Mutations at the interface between a nanobody and L-dopachrome isomerase

The target is L-dopachrome isomerase from Desulfatibacillum, or possibly one domain of it: MPLIKIETNQAISEPARQGVMEKASAFVANLFGKTEQYVMVTLEPGKDMMFGATTGPTAQVTIKKIGLDAEKCSEYAKAVCDFLQQELDVPPDRVFAAFEDVNPKQLGWNGKTFG

The starting binder is a nanobody (VHH) of 125 residues: QVQLQESGGGTVQPGGSLKLSCSAAPETFYRLHTVGWFRQAPGQEREFVAGISLVLDKTYYADSVKGRFTISRDNAMNAVYLQMNSVKAEDTAVYYCAAELRNPRGFRPEDFDYWGQGTQVTVSS

The two are predicted to dock like this:
Amino acid sequence: MPLIKIETNQAISEPARQGVMEKASAFVANLFGKTEQYVMVTLEPGKDMMFGATTGPTAQVTIKKIGLDAEKCSEYAKAVCDFLQQELDVPPDRVFAAFEDVNPKQLGWNGKTFG
Amino acid sequence: QVQLQESGGGTVQPGGSLKLSCSAAPETFYRLHTVGWFRQAPGQEREFVAGISLVLDKTYYADSVKGRFTISRDNAMNAVYLQMNSVKAEDTAVYYCAAELRNPRGFRPEDFDYWGQGTQVTVSS
């Protein structure tokens, strides 16, 4: 059950946004070996962002997942960087990827928790 | 599974204009990242003409066509156009539409996975 939020200053044309979200959902599902059933994507293009005191292309990605393996986050961060470069032309050295392991008792869906 | 349809080719006089179209099914078009136009004259390799990122809304042109050709998109028609103005004899070629689902590494033919069948443009007096 992963949640991915992508914040970027890159503009994404309005007609292409659904396609980008679909690719992000499939990317995250594949990254964690999950189906897309409980994958949520939030896409926030065109944000006012600065990194390293410059306004060139940049992105922040937050991934929340039950049972996230902290030992694999370096691998996940590389995959996230590749995805953002391939989709949004954001260079890897201007990406923050933050990973949060979620307690299943603290994540609700359909009026219940997963724990 | 990406199928591209070119149209608009034909014969045009030097200095004239022609508009090429590349379309795909709606369920395919919204997933395309980049569409490019390439051309191939007899005995020559396929060469880049113009490209557009449908995701980033950026356009790219080969030096030989800058100022004469314009690439654009029409989301309602699920199409990309190449407006060819001030055409020259050297523009005579088969023009191919190509597409990629991701930001391509470059604008070489090998950077694009999906291709149309081509449309002939002939510049003659």
């Amino acid at each position: 059950m992963p949640l991915i939020k992508i914040e970027t200053n890159q503009a994404i044309s309005e007609p292409a946004r659904q396609g980008v979200m679909e690719k992000a959902s499939a990317f995250v599902a594949n990254l964690f070996g999950k189906t897309e059933q409980y994958v949520m994507v939030t896409l926030e293009p065109g944000k006012d962002m600065m990194f390293g005191a410059t306004t060139g292309p940049t992105a922040q990605v937050t991934i929340k997942k039950i049972g996230l393996d902290a030992e694999k986050c370096s691998e996940y961060a590389k995959a996230v960087c590749d995805f953002l470069q391939q989709e949004l032309d954001v260079p890897p050295d201007r990406v923050f990827a933050a990973f949060e392991d979620v307690n299943p008792k603290q994540l609700g869906w359909n009026g219940k928790t997963f724990g | 599974q990406v199928q591209l349809q070119e149209s608009g080719g034909g014969t045009v006089q030097p200095g004239g204009s022609l508009k090429l179209s590349c379309s795909a099914a709606p369920e395919t078009f919204y997933r395309l990242h980049t569409v490019g136009w390439f051309r191939q004259a007899p005995g020559q390799e396929r060469e880049f003409v113009a490209g557009i990122s449908l995701v980033l809304d950026k356009t790219y042109y080969a030096d030989s066509v800058k100022g004469r050709f314009t690439i654009s998109r029409d989301n309602a028609m699920n199409a990309v156009y190449l407006q060819m103005n001030s055409v020259k004899a050297e523009d005579t070629a088969v023009y191919y539409c190509a597409a990629e689902l991701r930001n391509p590494r470059g604008f070489r033919p090998e950077d694009f996975d999906y291709w149309g069948q081509g449309t002939q443009v002939t510049v003659s007096s």

The site on the target comprises a helical face running from P15 to K23, a helical stretch from Q85 to L88, and the adjoining loop residues Q10 to S13 and D89. Numbering is sequential along each chain and follows no antibody scheme. Structures and outcomes alike are computed, not measured. All mutations are in the binder, and each mutant is built on and compared with the working design, the best found up to that point.

Here L54Y + L56R + L101N is examined, and predicted binding is greatly diminished. In the starting design, the backbones of L54 (CDR2) and L101 (CDR3) hydrogen-bond to target S13 and K23 respectively, while L56 rests against target L88. The mutant cannot be placed reliably on the target, so the loss cannot be traced to any one mutation.

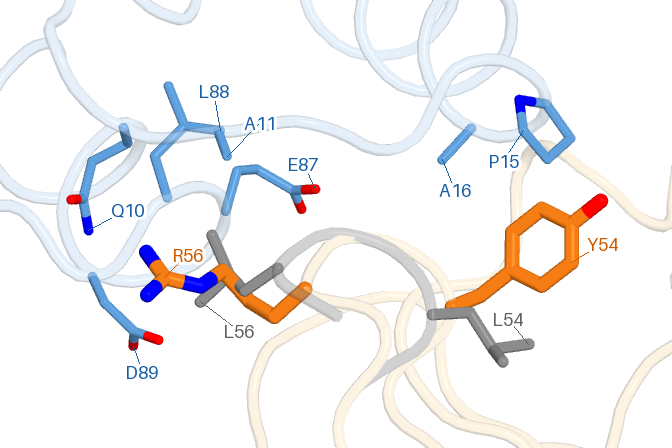
L56R and L54Y near target Q10, A11, P15, A16 and E87 to D89, with old side chains gray, new ones orange and target residues blue. Only one of the repeated predictions is pictured each time, with dashes for its possible hydrogen bonds; a bond that most other predictions lack is treated as absent in the text.

With L54F + N103S, affinity is expected to decrease sharply. N103 in CDR3 lies against target Q86, bonds to it backbone to backbone, and also hydrogen-bonds to target D89. Serine may be too short to fill this role, or phenylalanine too bulky at 54, but no dependable structure emerges to decide.

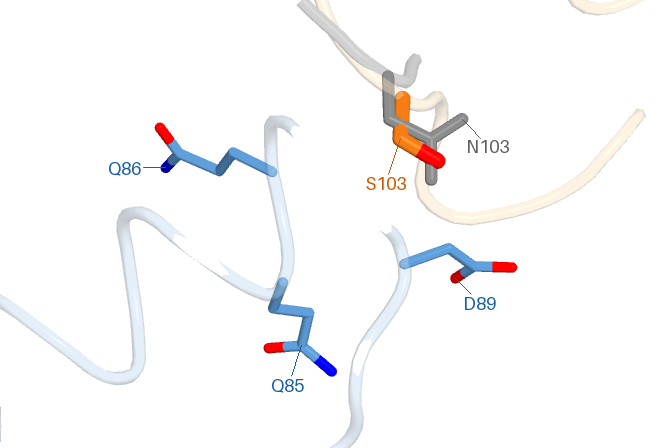
N103S beside target Q85, Q86 and D89.

The prediction for Y30R + R31Q + H33T is a large loss. These CDR1 residues span both helical segments: Y30 covers target Q18, G19 and E22, the R31 backbone bonds to target K23, and H33 lies on target E87 and bonds to its backbone. Replacing all three leaves the binding mode unresolved.

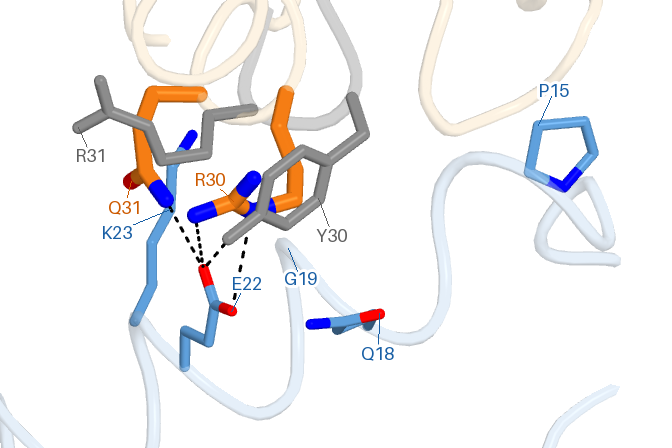
Y30R and R31Q beside target P15, Q18, G19, E22 and K23.

When Y30L + R102N is examined, modelled binding is much diminished. Leucine cannot reproduce the tyrosine side chain's hydrogen bond to target E22, and asparagine offers less surface than R102 presents to target Q86. Either could matter, though the mutant has no trustworthy placement to inspect.

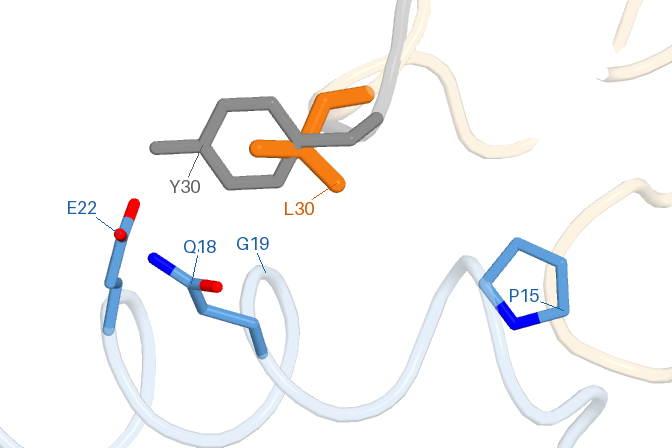
Y30L beside target P15, Q18, G19 and E22.

With Y30R + L101D, affinity is expected to increase, and this mutant becomes the working design. R30 keeps the contacts with target Q18 and E22, gives up target G19, and turns the hydrogen bond to E22 into a salt bridge. D101 retains the backbone bond to target K23, and its negative charge may suit that lysine. Charge complementarity plausibly outweighs the accompanying loss of the bond from N103 to target D89, although the two mutations are not separated.

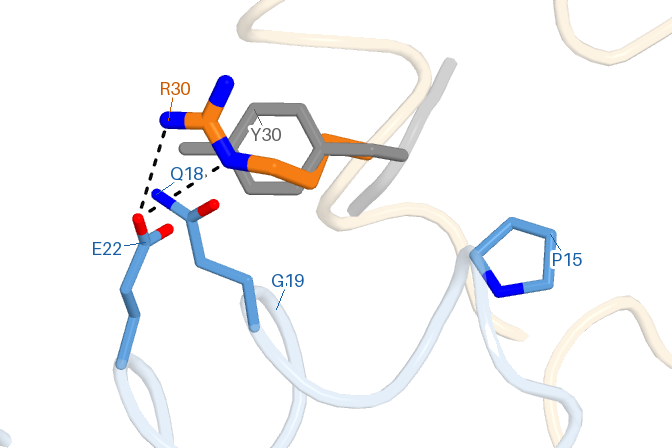
Y30R beside target P15, Q18, G19 and E22.

The computed outcome of L54F + N103P is a large loss, with no reliable complex. N103 pairs its backbone with that of target Q86, and proline, which lacks an amide hydrogen and constrains the chain, could disrupt this pairing. L54F, already part of one unfavorable mutant, may equally be responsible.

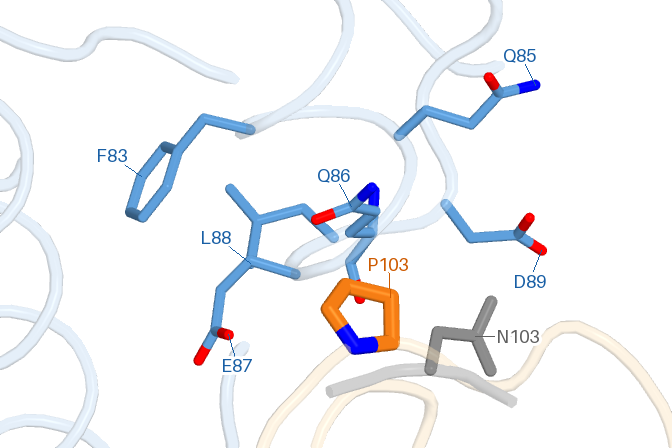
N103P, laid onto the earlier design's pose, with target F83 and Q85 to D89.

Here L32F + D101R is examined, and predicted binding is diminished. Binder residue 32 only grazes target K23 in either form, and R101 keeps the backbone bond to that lysine. The contacts therefore do not explain the decline, though a positive charge near K23 is a plausible cost.

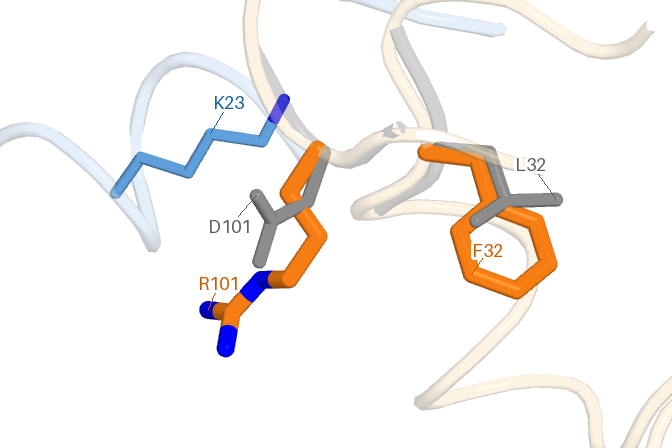
D101R and L32F beside target K23.

With H33G + V55T, predicted affinity falls steeply, and the binder's position becomes uncertain. Glycine removes the ring that H33 sets against target E87. V55 pairs with the backbone of target S13 and touches target V20, a nonpolar neighbor that may accommodate a threonine hydroxyl poorly.

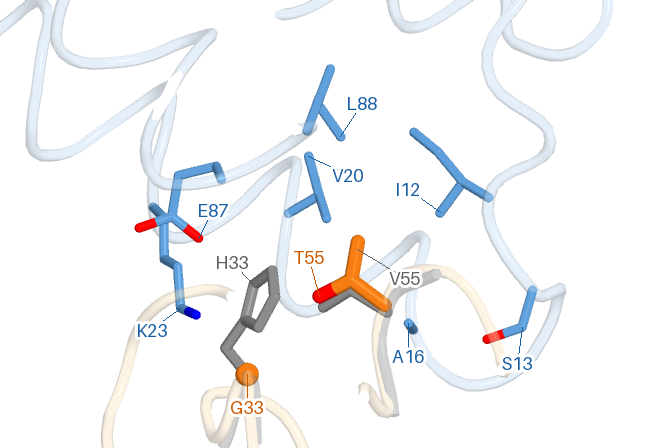
V55T and H33G among target I12, S13, A16, V20, K23, E87 and L88.

The prediction for R102Q + N103A is a loss. Q102 still lies against target Q86, and A103 preserves the backbone pairing, but its packing shifts from target Q86 to D89. The smaller side chains may simply cover this patch less well.

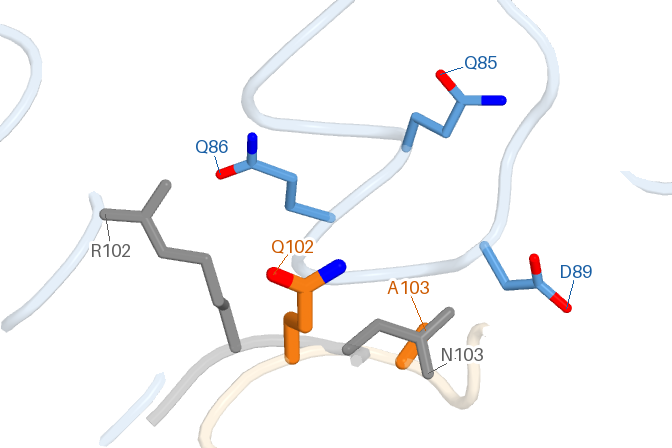
N103A and R102Q beside target Q85, Q86 and D89.

When R30K + L56V is examined, computed binding is greatly diminished, and no credible complex forms. Both mutations conserve chemical character while shortening reach. Lysine may not match the way arginine lies along target Q18 and pairs with E22, and valine may fall short of target L88.

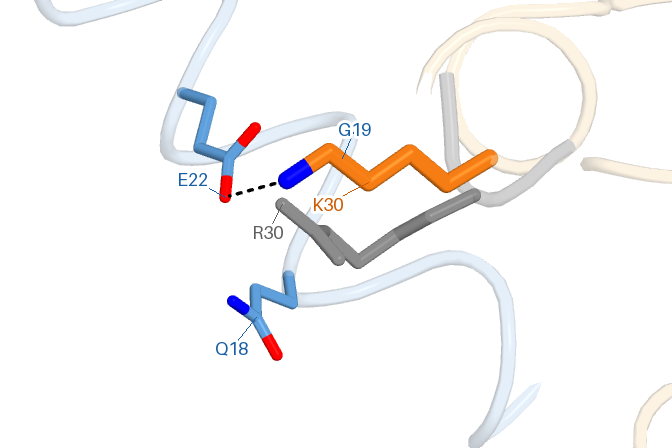
R30K beside target Q18, G19 and E22.

With R31F + V55I, affinity is expected to decrease greatly. In the working design, R31 forms a salt bridge with target E22 as well as its backbone bond to target K23. Phenylalanine cannot supply the charge, and isoleucine may crowd the space beside target V20, but the mutant's geometry is too uncertain to confirm either idea.

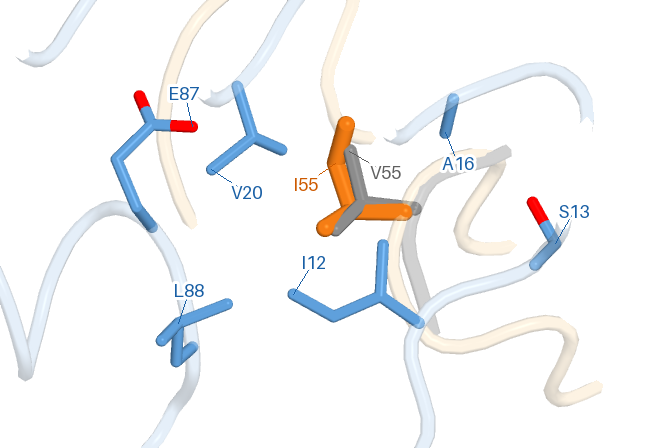
V55I among target I12, S13, A16, V20, E87 and L88.

The modelled outcome of L32Y + L54N is a large loss, without a settled binding mode. L32 scarcely reaches target K23, and L54 engages target S13 through its backbone, so direct contacts offer little explanation. These leucines may instead support the shapes of their loops.

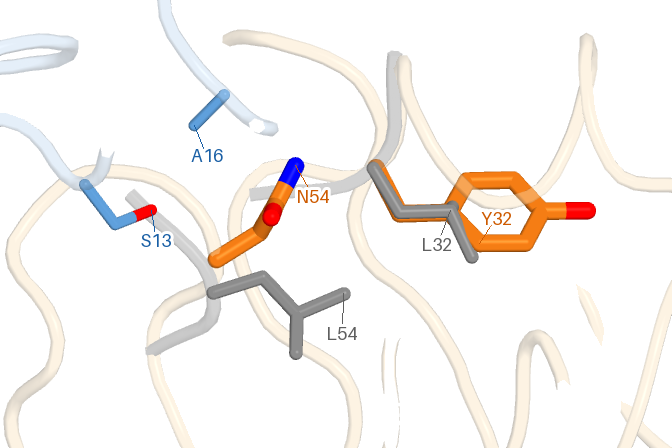
L54N and L32Y, with target S13 and A16.

Here L54F + D101N is examined. Predicted binding is greatly diminished, and the binder cannot be positioned with confidence. Asparagine removes the negative charge near target K23. However, even reversing that charge in L32F + D101R leaves the complex intact, so suspicion falls more on L54F, which may disturb the loop that meets target S13.

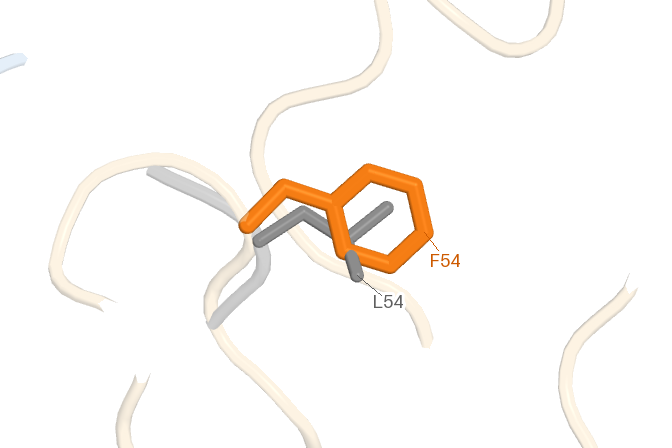
L54F, with no target residue close enough to be drawn.

With R30Y + L56N + N103Y, computed affinity drops sharply and no clear arrangement remains. The mutations remove a positive partner of target E22, put a polar amide where leucine meets target L88, and add a large ring by target Q86. Their separate costs are unknown.

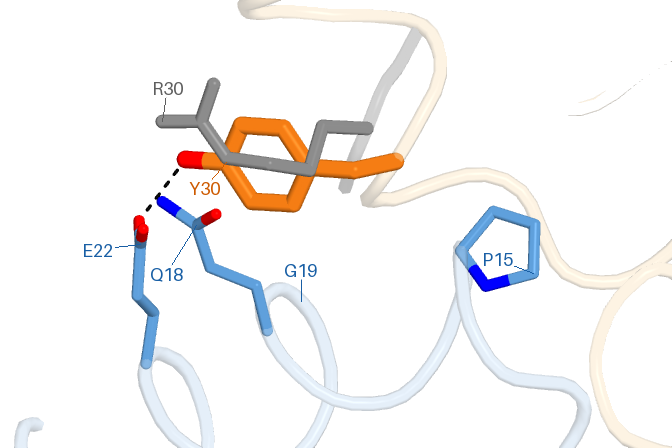
R30Y beside target P15, Q18, G19 and E22.

The prediction for L56F + E100A is a gain, and both mutations enter the working design. F56 keeps the contact with target L88 and extends to D89, presumably because its ring offers a broader surface. Binder residue 100 has no persistent target contact before or after, although removing its charge could help indirectly. The gain comes despite N103 no longer packing against target Q86.

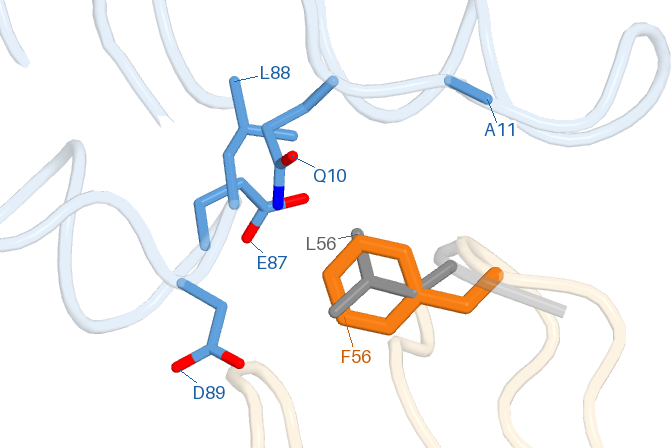
L56F among target Q10, A11, E87, L88 and D89.

When R30E + H33E is examined, modelled binding is much diminished, leaving no well-defined complex. One glutamate replaces the arginine paired with target E22, and the other replaces the histidine lying on target E87. Repulsion between like charges is a likely cause at either position.

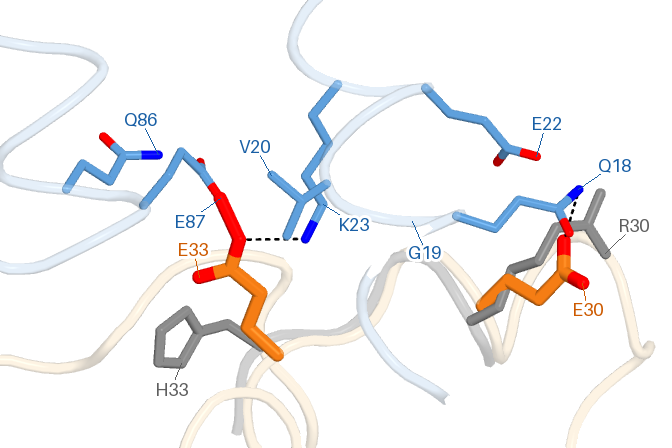
R30E and H33E near target Q18 to V20, E22, K23, Q86 and E87.

With F56L + D101L, affinity is expected to decrease. Both positions revert to their starting residues: L56 touches target L88 but no longer D89, and L101 keeps its backbone bond to target K23 without the complementary charge. Since A100 remains, the result suggests that F56, D101 or both contribute in their own right.

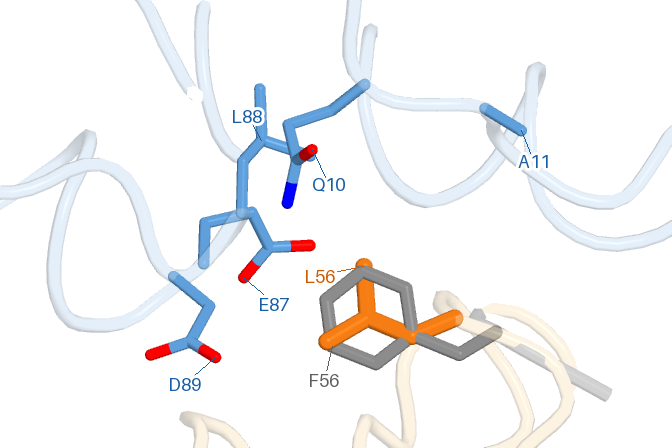
F56L among target Q10, A11, E87, L88 and D89.

The computed outcome of T28I + K58R + N103L is a gain, and all three mutations are carried forward. N103 in the preceding design offers only its backbone pairing with target Q86, whereas L103 keeps that pairing and also nestles against target Q86 and D89. Binder positions 28 and 58 make no lasting target contact in either form. The leucine's added packing is thus the most visible explanation, though it is not tested alone.

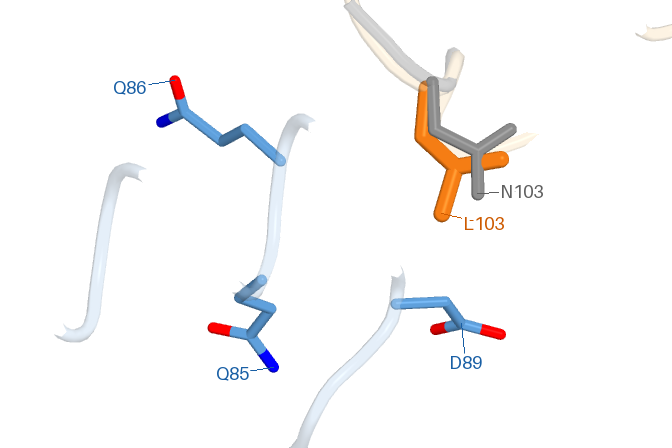
N103L beside target Q85, Q86 and D89.

Here R31K + D57P is examined, and predicted binding is greatly diminished. K31 keeps the backbone bond to target K23 and touches target E22, but the salt bridge is gone. P57 loses the aspartate's marginal contact with target S13 and may strain CDR2. A new salt bridge between binder R58 and target D89 evidently does not compensate.

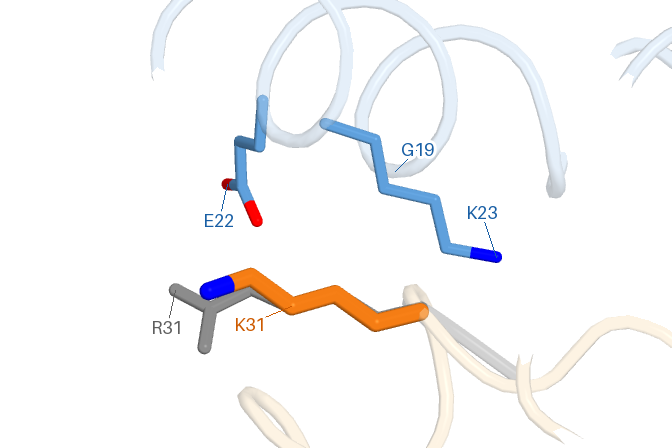
R31K beside target G19, E22 and K23.

The best design overall carries T28I + Y30R + L56F + K58R + E100A + L101D + N103L. It is predicted to bind far better than the starting nanobody, with moderate confidence in the modelled interface.

Its sequence is: QVQLQESGGGTVQPGGSLKLSCSAAPEIFRRLHTVGWFRQAPGQEREFVAGISLVFDRTYYADSVKGRFTISRDNAMNAVYLQMNSVKAEDTAVYYCAAADRLPRGFRPEDFDYWGQGTQVTVSS

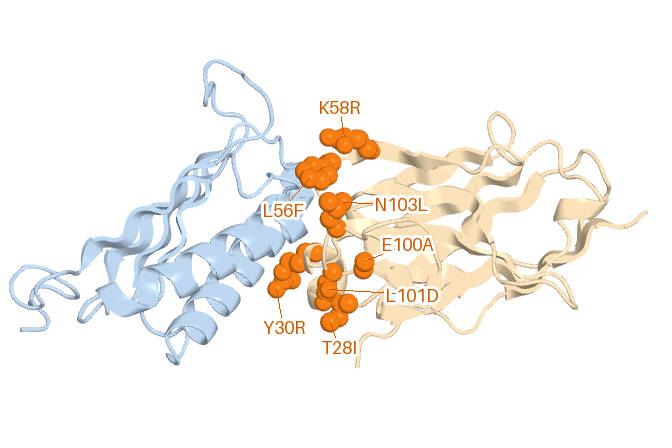
The whole final complex, with the target pale blue, the binder pale orange and side chains that differ from the start as orange spheres.

The predictions favor a binder that complements the target's charges and preserves the backbone hydrogen bonds across the site. In CDR1, this means arginines at 30 and 31 to pair with target E22, and histidine at 33 against target E87. In CDR2, L54 and V55 hold target S13 through their backbones, V55 also meets target I12, and an aromatic side chain at 56 covers target L88 and D89. In CDR3, the preferred residues are aspartate at 101 near target K23, arginine at 102 against target Q86, and leucine at 103 across target Q86 and D89. Framework residues R73 and N75, never varied, contact target S13 and P15 respectively.

Because every mutant combines mutations, these preferences remain inferences. Within that limit, the predictions argue against acidic residues at binder positions 30 and 33, lysine in place of either CDR1 arginine, a positive charge at 101, small or polar side chains at 56, and proline at 57 or 103. They also favor leaving L54 and V55 alone, since every mutant that alters either is predicted to bind far worse.